Designing a nanobody against a Halobaculum Mrr domain protein

The starting design is a 114-residue nanobody, modelled with all three CDR loops and part of its framework against the target, a type IV restriction endonuclease Mrr domain-containing protein from Halobaculum. Every structure and binding effect here comes from computation, with nothing measured.

Target sequence: MRHPADRLAALPDGKFAAFAERLGGIWPEFEAAASPATPDGTVEVSLTRDRPEGPPERAVVSLRREPVTAADVDEFAAFADERDLTFAVLATVDEVDPDATRRARAGPVDVYDGVGLVSLARDADVTLPAADGDDREHE

Starting design: QVQLQESGGGLVQAGGSLRLSCAASGSITSNDVMGWYRQAPGKQREFVAISRNGKITYAGSVKGRFTISRDNAKNTVYLQMNSLEPEDTAVYYCNVYNLFSDYWGQGTQVTVSA

Computed backbone of the complex, before any changes:
Amino acid sequence: MRHPADRLAALPDGKFAAFAERLGGIWPEFEAAASPATPDGTVEVSLTRDRPEGPPERAVVSLRREPVTAADVDEFAAFADERDLTFAVLATVDEVDPDATRRARAGPVDVYDGVGLVSLARDADVTLPAADGDDREHE
Amino acid sequence: QVQLQESGGGLVQAGGSLRLSCAASGSITSNDVMGWYRQAPGKQREFVAISRNGKITYAGSVKGRFTISRDNAKNTVYLQMNSLEPEDTAVYYCNVYNLFSDYWGQGTQVTVSA
């Protein structure tokens, strides 16, 4: 039996990008826009929200298929700093290395693995992509 | 859940100084945005200062006069207010937010007399 995150990892690129767009629904107070996938298959979802008379909040959710390493966290932290992001989320439908989790805890990047991503989507009532007609266990 | 308790408000003469404190209960990280807003009677709440992960932003009207600082070990944010003017009279609110949650304190009154 496959975890729901495995189905996300198996999506064709177009459906993966469409799912990435829906992730904005996890944060309904934000306006979301997905960018085209990068050459390595990563999809970025930009989140913006106005605050009363303060600077606007800008965030990026970077969604990838591959595991997240500590080097990836450092690289995304540099990206967030360059764009002056309020929040930065690095998410994967796979695993986050333990070193990456420790690195993220000390810095400005939040990380989510596939299990965590499914939990966030479920809690926010964001629809996960349907299985391709397969009879699959949800757990 | 995070609960916020402001203190340090009061009455002060123009040109004077006050220091506001806001203690947060619960788990706060350096990546949470902590800051101060204020609301004068009959006006909209306005941004004063915020701090996130070492980055600090001030409203133009207070830059150079107010200083935000934070003690992560005590889950506390401070606002040092110098060179106070009557126009700074307001209820000052502590705010903590992240992508999921937005918490506000009950406010503390600051009154600057001419």

Numbering runs sequentially along each chain, without an antibody scheme. The binder's CDR1 rests on the target's F87 and P108, and CDR2 reaches its P55, D81, D84 and T86. CDR3 meets the target's charged R51 and E57 and its nonpolar W27, F30, F87 and L120, while the binder's framework F47 lies along target residues 53 to 55. Each design alters the current lead, the best so far, and is compared with it.

1. What do N to Y at position 31 and R to S at position 52 do to the predicted strength of the complex? N31, in CDR1, rests on the target's P108, while R52, in CDR2, lies against its T86 and hydrogen-bonds to that backbone. They weaken it greatly, and no reliable pose emerges. Serine may be too short to reach T86, or tyrosine too bulky, but the effects cannot be separated.

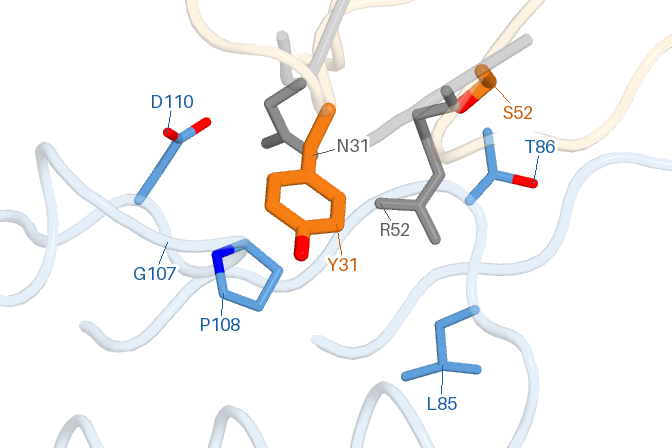
N to Y at 31 and R to S at 52 near the target's T86 and P108, with old side chains gray, new ones orange and target residues blue. Each close-up shows one of several predicted models, with close polar atoms joined by dashes; the text goes by what most predictions agree on, which may be fewer bonds.

2. With N to M at position 31, again replacing the asparagine on the target's P108, is modelled binding tightened or loosened? Loosened, by the look of it, and the binder's placement becomes uncertain. Methionine might seem a natural partner for proline, but its side chain donates no hydrogen bonds, which this site may want.

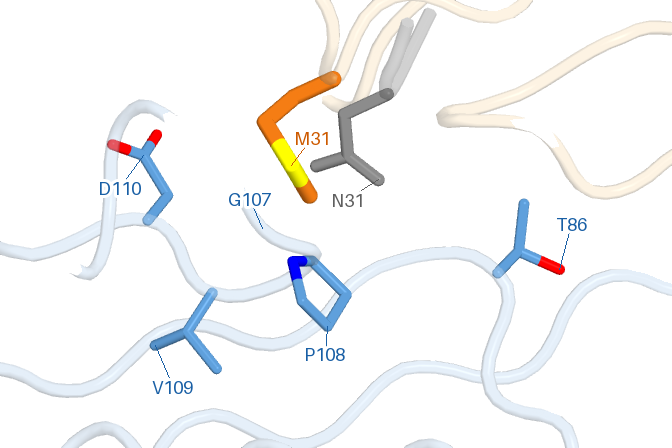
N to M at 31, beside the target's G107, P108, V109 and D110.

3. Which way does K to L at position 55 shift predicted affinity? This CDR2 lysine forms salt bridges with the target's D81 and D84. Downward; affinity likely drops, with no dependable pose. Leucine presumably leaves the two carboxylates without their positive partner.

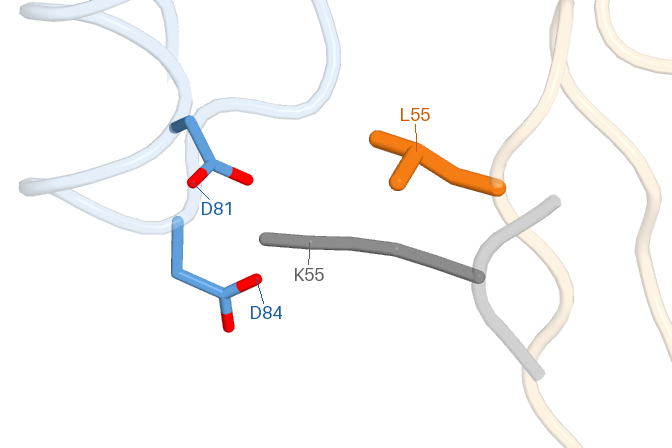
K to L at 55, with the target's D81 and D84.

4. Keep, cut or indifferent: N to R at position 53 together with I to T at position 56? Both are in CDR2, where N53 grazes the target's G107 and P108 and I56 has no lasting contact. Indifferent; predicted binding is about flat, so the starting design remains the current lead. R53 lies against the target's G107 and P108 and hydrogen-bonds to the backbone of its R105, A106 and G107, while T56 stays clear. The contacts do not explain why these extra bonds bring no gain.

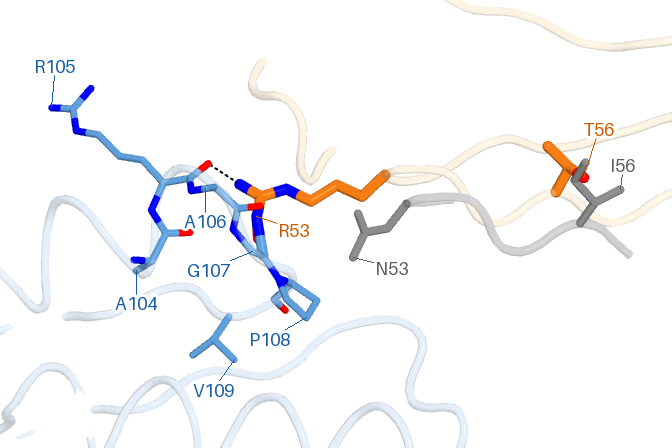
N to R at 53 and I to T at 56, with the target's A104 to V109.

5. Is the design with N to Y at position 98 expected to bind better than the current lead? N98, in CDR3, only brushes the target's R49 and F87. No, it is predicted to be a far poorer binder, with no trustworthy pose. So light a contact explains little, though a large ring might crowd the interface or reshape the loop.

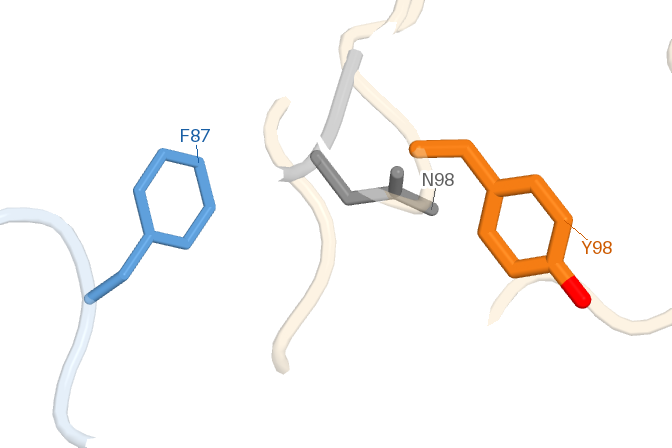
N to Y at 98, overlaid on the earlier design's pose, with the target's F87.

6. How do V to L at position 33 and F to Y at position 100 affect the computed strength of the complex? V33, in CDR1, sits on the target's F87, and F100, in CDR3, on its W27 and L120. They weaken it sharply, and the model cannot place the binder with confidence. An extra carbon might overfill the first site, or a hydroxyl might sit badly in the nonpolar second one.

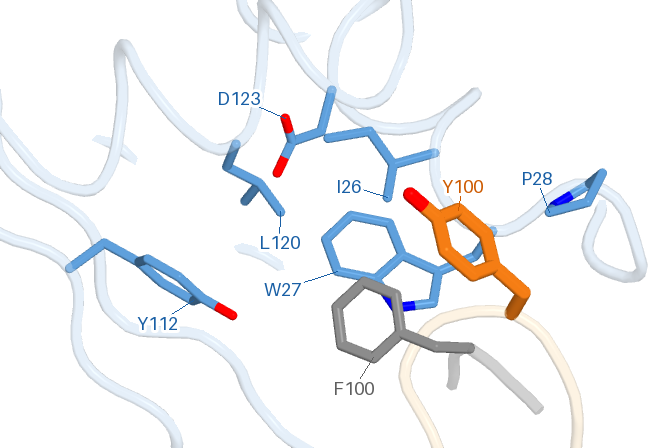
F to Y at 100, among the target's I26, W27, Y112 and L120.

7. With Y to I at position 97 and F to L at position 100, is predicted binding tighter or looser? Y97, in CDR3, lies against the target's R51, E57 and F87 and hydrogen-bonds to E57, while F100 covers its W27 and L120. Much looser, it appears, and no convincing pose is found. Isoleucine cannot hydrogen-bond to the glutamate and leucine offers the tryptophan no ring, so either loss could be responsible.

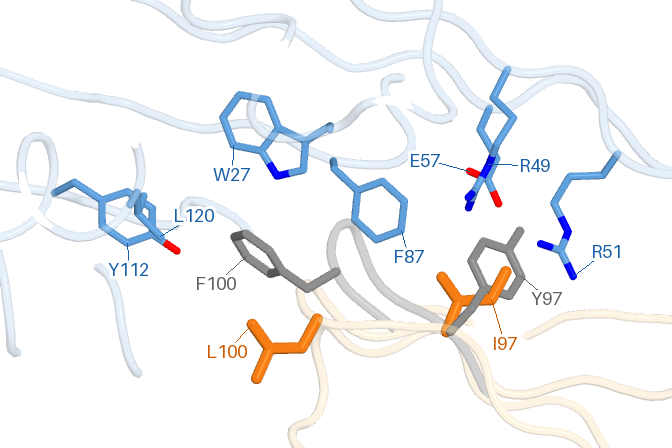
Y to I at 97 and F to L at 100, overlaid on the earlier pose, with the target's W27, R51, E57, F87 and L120.

8. In which direction does D to L at position 102 move modelled affinity? This CDR3 aspartate makes a salt bridge with the target's R51. Downward; affinity likely falls, and the pose is left in doubt. The probable cost is the lost charge pair, which leucine cannot replace.

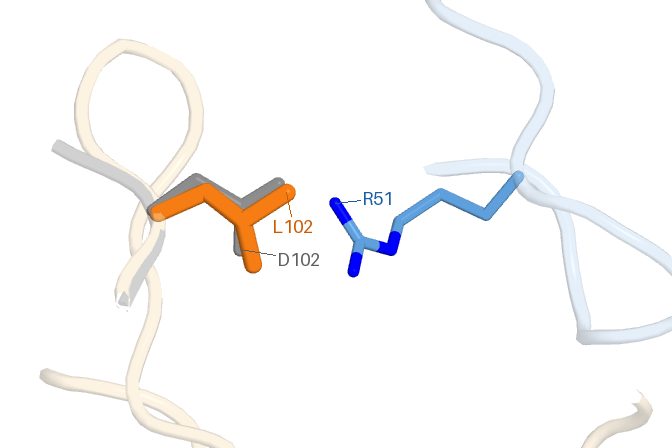
D to L at 102, overlaid on the earlier pose, with the target's R51.

9. What is your call on N to F at position 53 with Y to R at position 97? N53 skims the target's G107 and P108, and Y97 touches its R51, E57 and F87, hydrogen-bonding to E57. Keep; predicted binding improves, and this becomes the current lead. F53 settles on the target's A106, G107 and P108. R97 forms a salt bridge with the target's E57, but lies close to its likewise positive R49 and R51, and the binder's N95 loses its hydrogen bond to R51. The new packing or the salt bridge may outweigh those costs; neither change can take the credit alone.

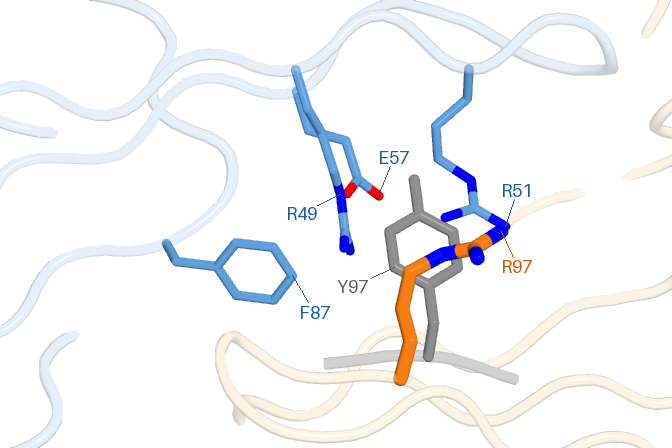
Y to R at 97, with the target's R49, R51, E57 and F87.

10. Should we expect a better binder from D to Y at position 102, where the aspartate still pairs with the target's R51? No, the prediction is a much poorer one, without a settled pose. An aromatic ring can stack on arginine, but with both tyrosine and leucine faring badly, the negative charge seems to be what counts.

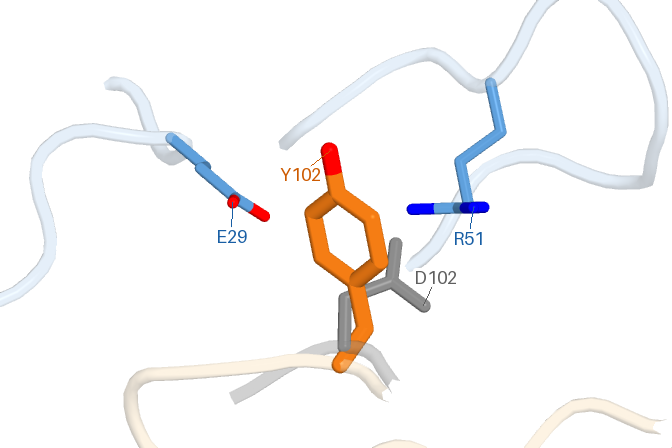
D to Y at 102, overlaid on the earlier pose, with the target's E29 and R51.

11. What does N to R at position 31 do to the modelled strength of the complex? In the current lead, N31 touches the target's P108 and D110 and hydrogen-bonds to D110 and the backbone of G107 and V109. It strengthens it, and the change is carried forward. R31 runs along the target's P108, V109 and D110, hydrogen-bonds to the backbone of A104 and R105, and makes a salt bridge with D110. Arginine probably succeeds by combining reach with a charged, hydrogen-bonding tip, which methionine and tyrosine lack.

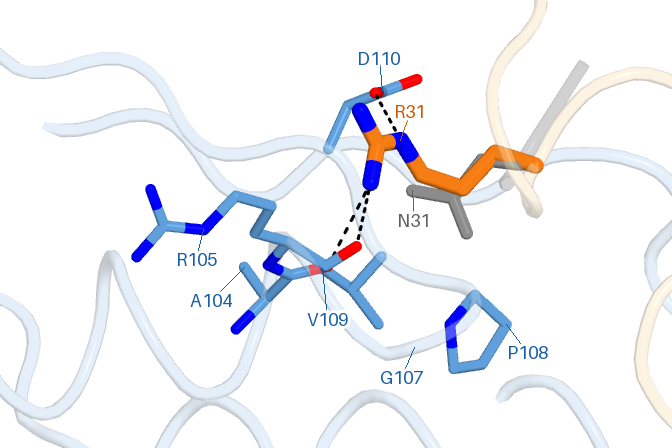
N to R at 31, with the target's A104, R105, P108 and D110.

12. With F to V at position 53, is computed binding tightened or loosened? In the current lead the ring lies on the target's G107 and P108. Seemingly neither, so phenylalanine stays. V53 touches only the target's P108, which suggests that a large ring is dispensable here.

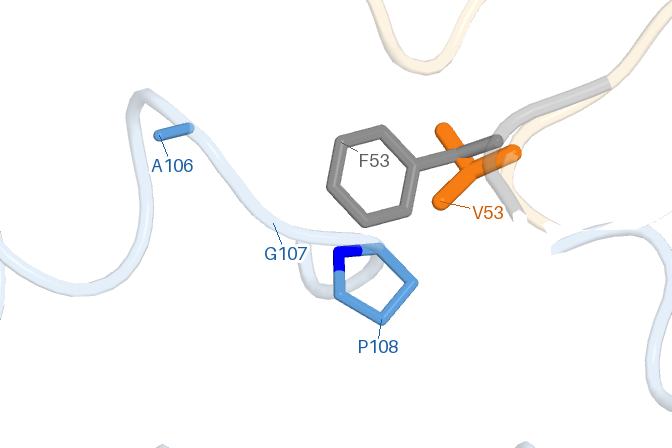
F to V at 53, beside the target's A106, G107 and P108.

13. Where does N to I at position 95 send predicted affinity? N95, at the base of CDR3, now makes only glancing contact with the target's R51. Steeply downward, with no credible pose. That faint contact hardly accounts for it, though a branched, nonpolar side chain may be unwelcome beside the arginine or may disturb the loop.

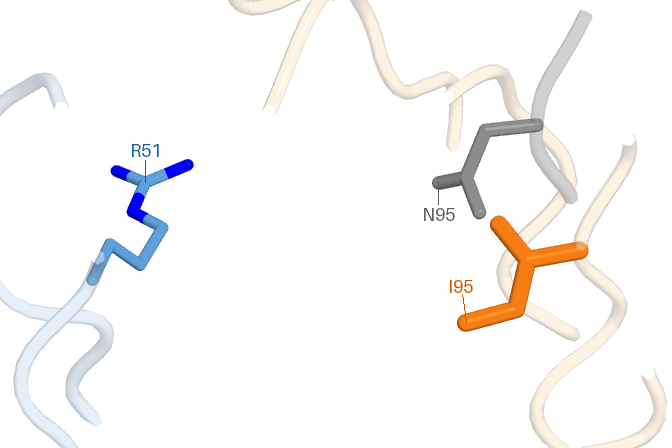
N to I at 95, with the target's R51.

14. Would you keep or cut R to Q at position 97 with N to S at position 98? R97 pairs with the target's E57 while close to its R49 and R51, and N98 lightly touches its R49 and F87. Cut; predicted binding worsens greatly, and the pose is unresolved. Glutamine gives up the salt bridge, but the loss of the asparagine could equally be the cause.

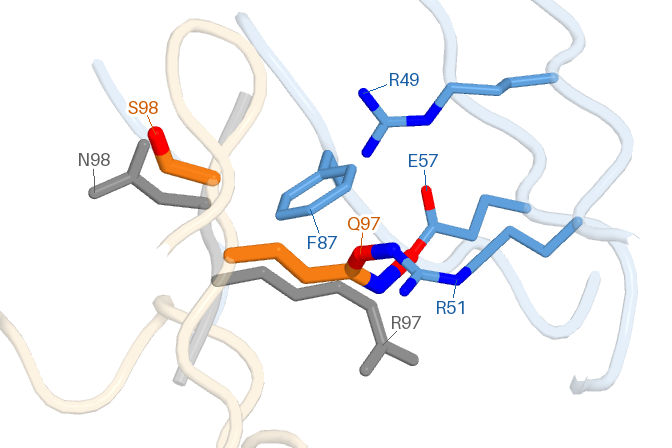
R to Q at 97 and N to S at 98, with the target's R49, R51, E57 and F87.

15. Is the design with R to Q at position 97 and F to Y at position 100 predicted to outbind the current lead? The old residues supply the salt bridge to the target's E57 and the packing on its W27 and L120. No, it is expected to bind far more poorly, and again has no reliable placement. Each change has now appeared in two much weaker predictions, but never alone, so both are only suspects.

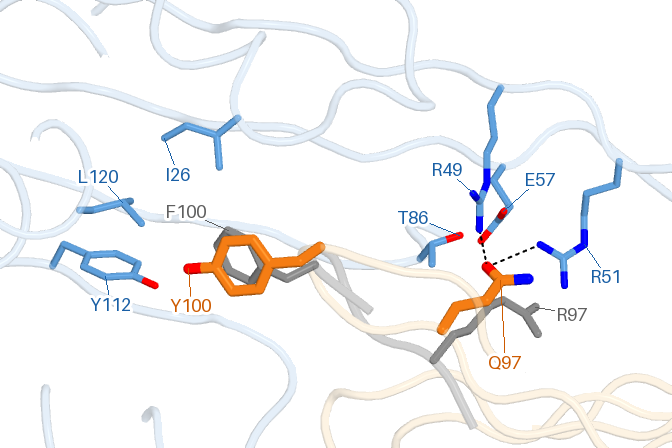
R to Q at 97 and F to Y at 100, with the target's R49, R51, E57 and L120.

16. What does R to S at position 97 do to the predicted strength of the complex? The arginine, remember, pairs with the target's E57 and sits near its positive R49 and R51. It strengthens it, and this design takes the lead. S97 hydrogen-bonds to the target's E57, the binder's N95 regains its bond to R51, and the backbone of its N98 bonds to R49, although its R31 slips off V109. The salt bridge is evidently dispensable. Serine probably relieves both repulsion and crowding; glutamine also removed the charge, so its greater length or its accompanying changes may have been the trouble.

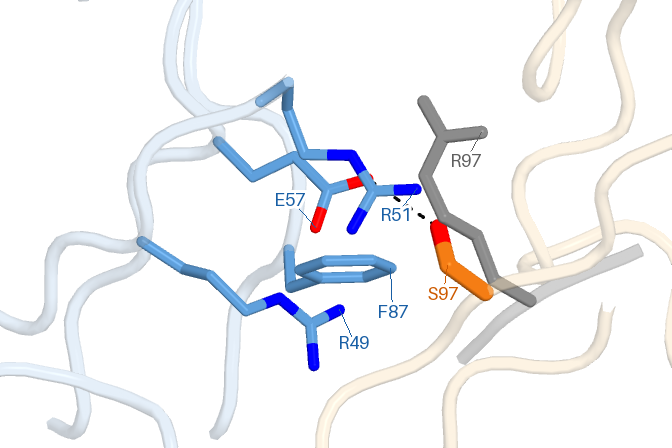
R to S at 97, with the target's R49, R51, E57 and F87.

17. With S to I at position 30 and F to Y at position 53, is modelled binding tighter or looser? S30, in CDR1, has no consistent contact, while F53 here covers the target's A106, G107 and P108. Tighter, by the look of it, and both changes are kept. I30 now lies on the target's A106 and G107, and Y53 on its G107 and P108. The added nonpolar contact from isoleucine is a plausible reason, but neither change is tested alone.

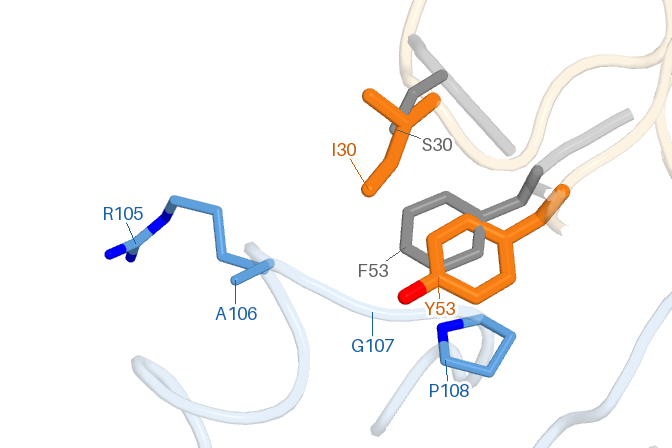
S to I at 30 and F to Y at 53, with the target's R105 to P108.

This last design is the best overall, with a confidently modelled interface and far better predicted binding than the start. It differs from the start by S to I at 30, N to R at 31, N to Y at 53 and Y to S at 97.

Final design: QVQLQESGGGLVQAGGSLRLSCAASGSITIRDVMGWYRQAPGKQREFVAISRYGKITYAGSVKGRFTISRDNAKNTVYLQMNSLEPEDTAVYYCNVSNLFSDYWGQGTQVTVSA

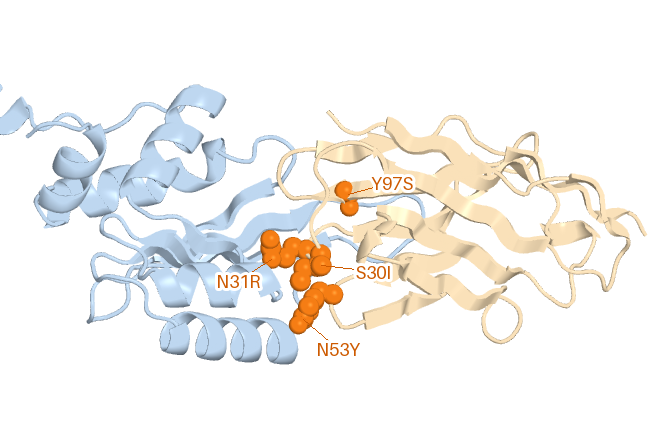
The whole final complex, with the target pale blue, the binder pale orange and the side chains that differ from the start as orange spheres.

So what does this target want? Along its stretch from A104 to D110, the predictions favor arginine at binder position 31, bonding to the backbone and pairing with D110. Beside it they favor isoleucine at 30 together with tyrosine at 53, though 53 seems tolerant of quite different side chains.

Around the target's R49, R51 and E57, they favor polar, compact partners: a small hydroxyl at binder position 97, asparagines at 95 and 98, and a negative charge at 102. The target's D84 calls for a positive charge at binder position 55, joined in the final model by the binder's R52.

The binder's V33, L99 and F100 cover the target's nonpolar F87, F30, W27 and L120, and its framework Y37, R45, F47 and W104 meet the loop around the target's P52. These look worth preserving, although none is changed on its own. Above all, the predictions argue against trading the binder's charged or polar residues at 31, 55, 95, 98 and 102 for aliphatic or aromatic ones, even where the existing contact looks slight.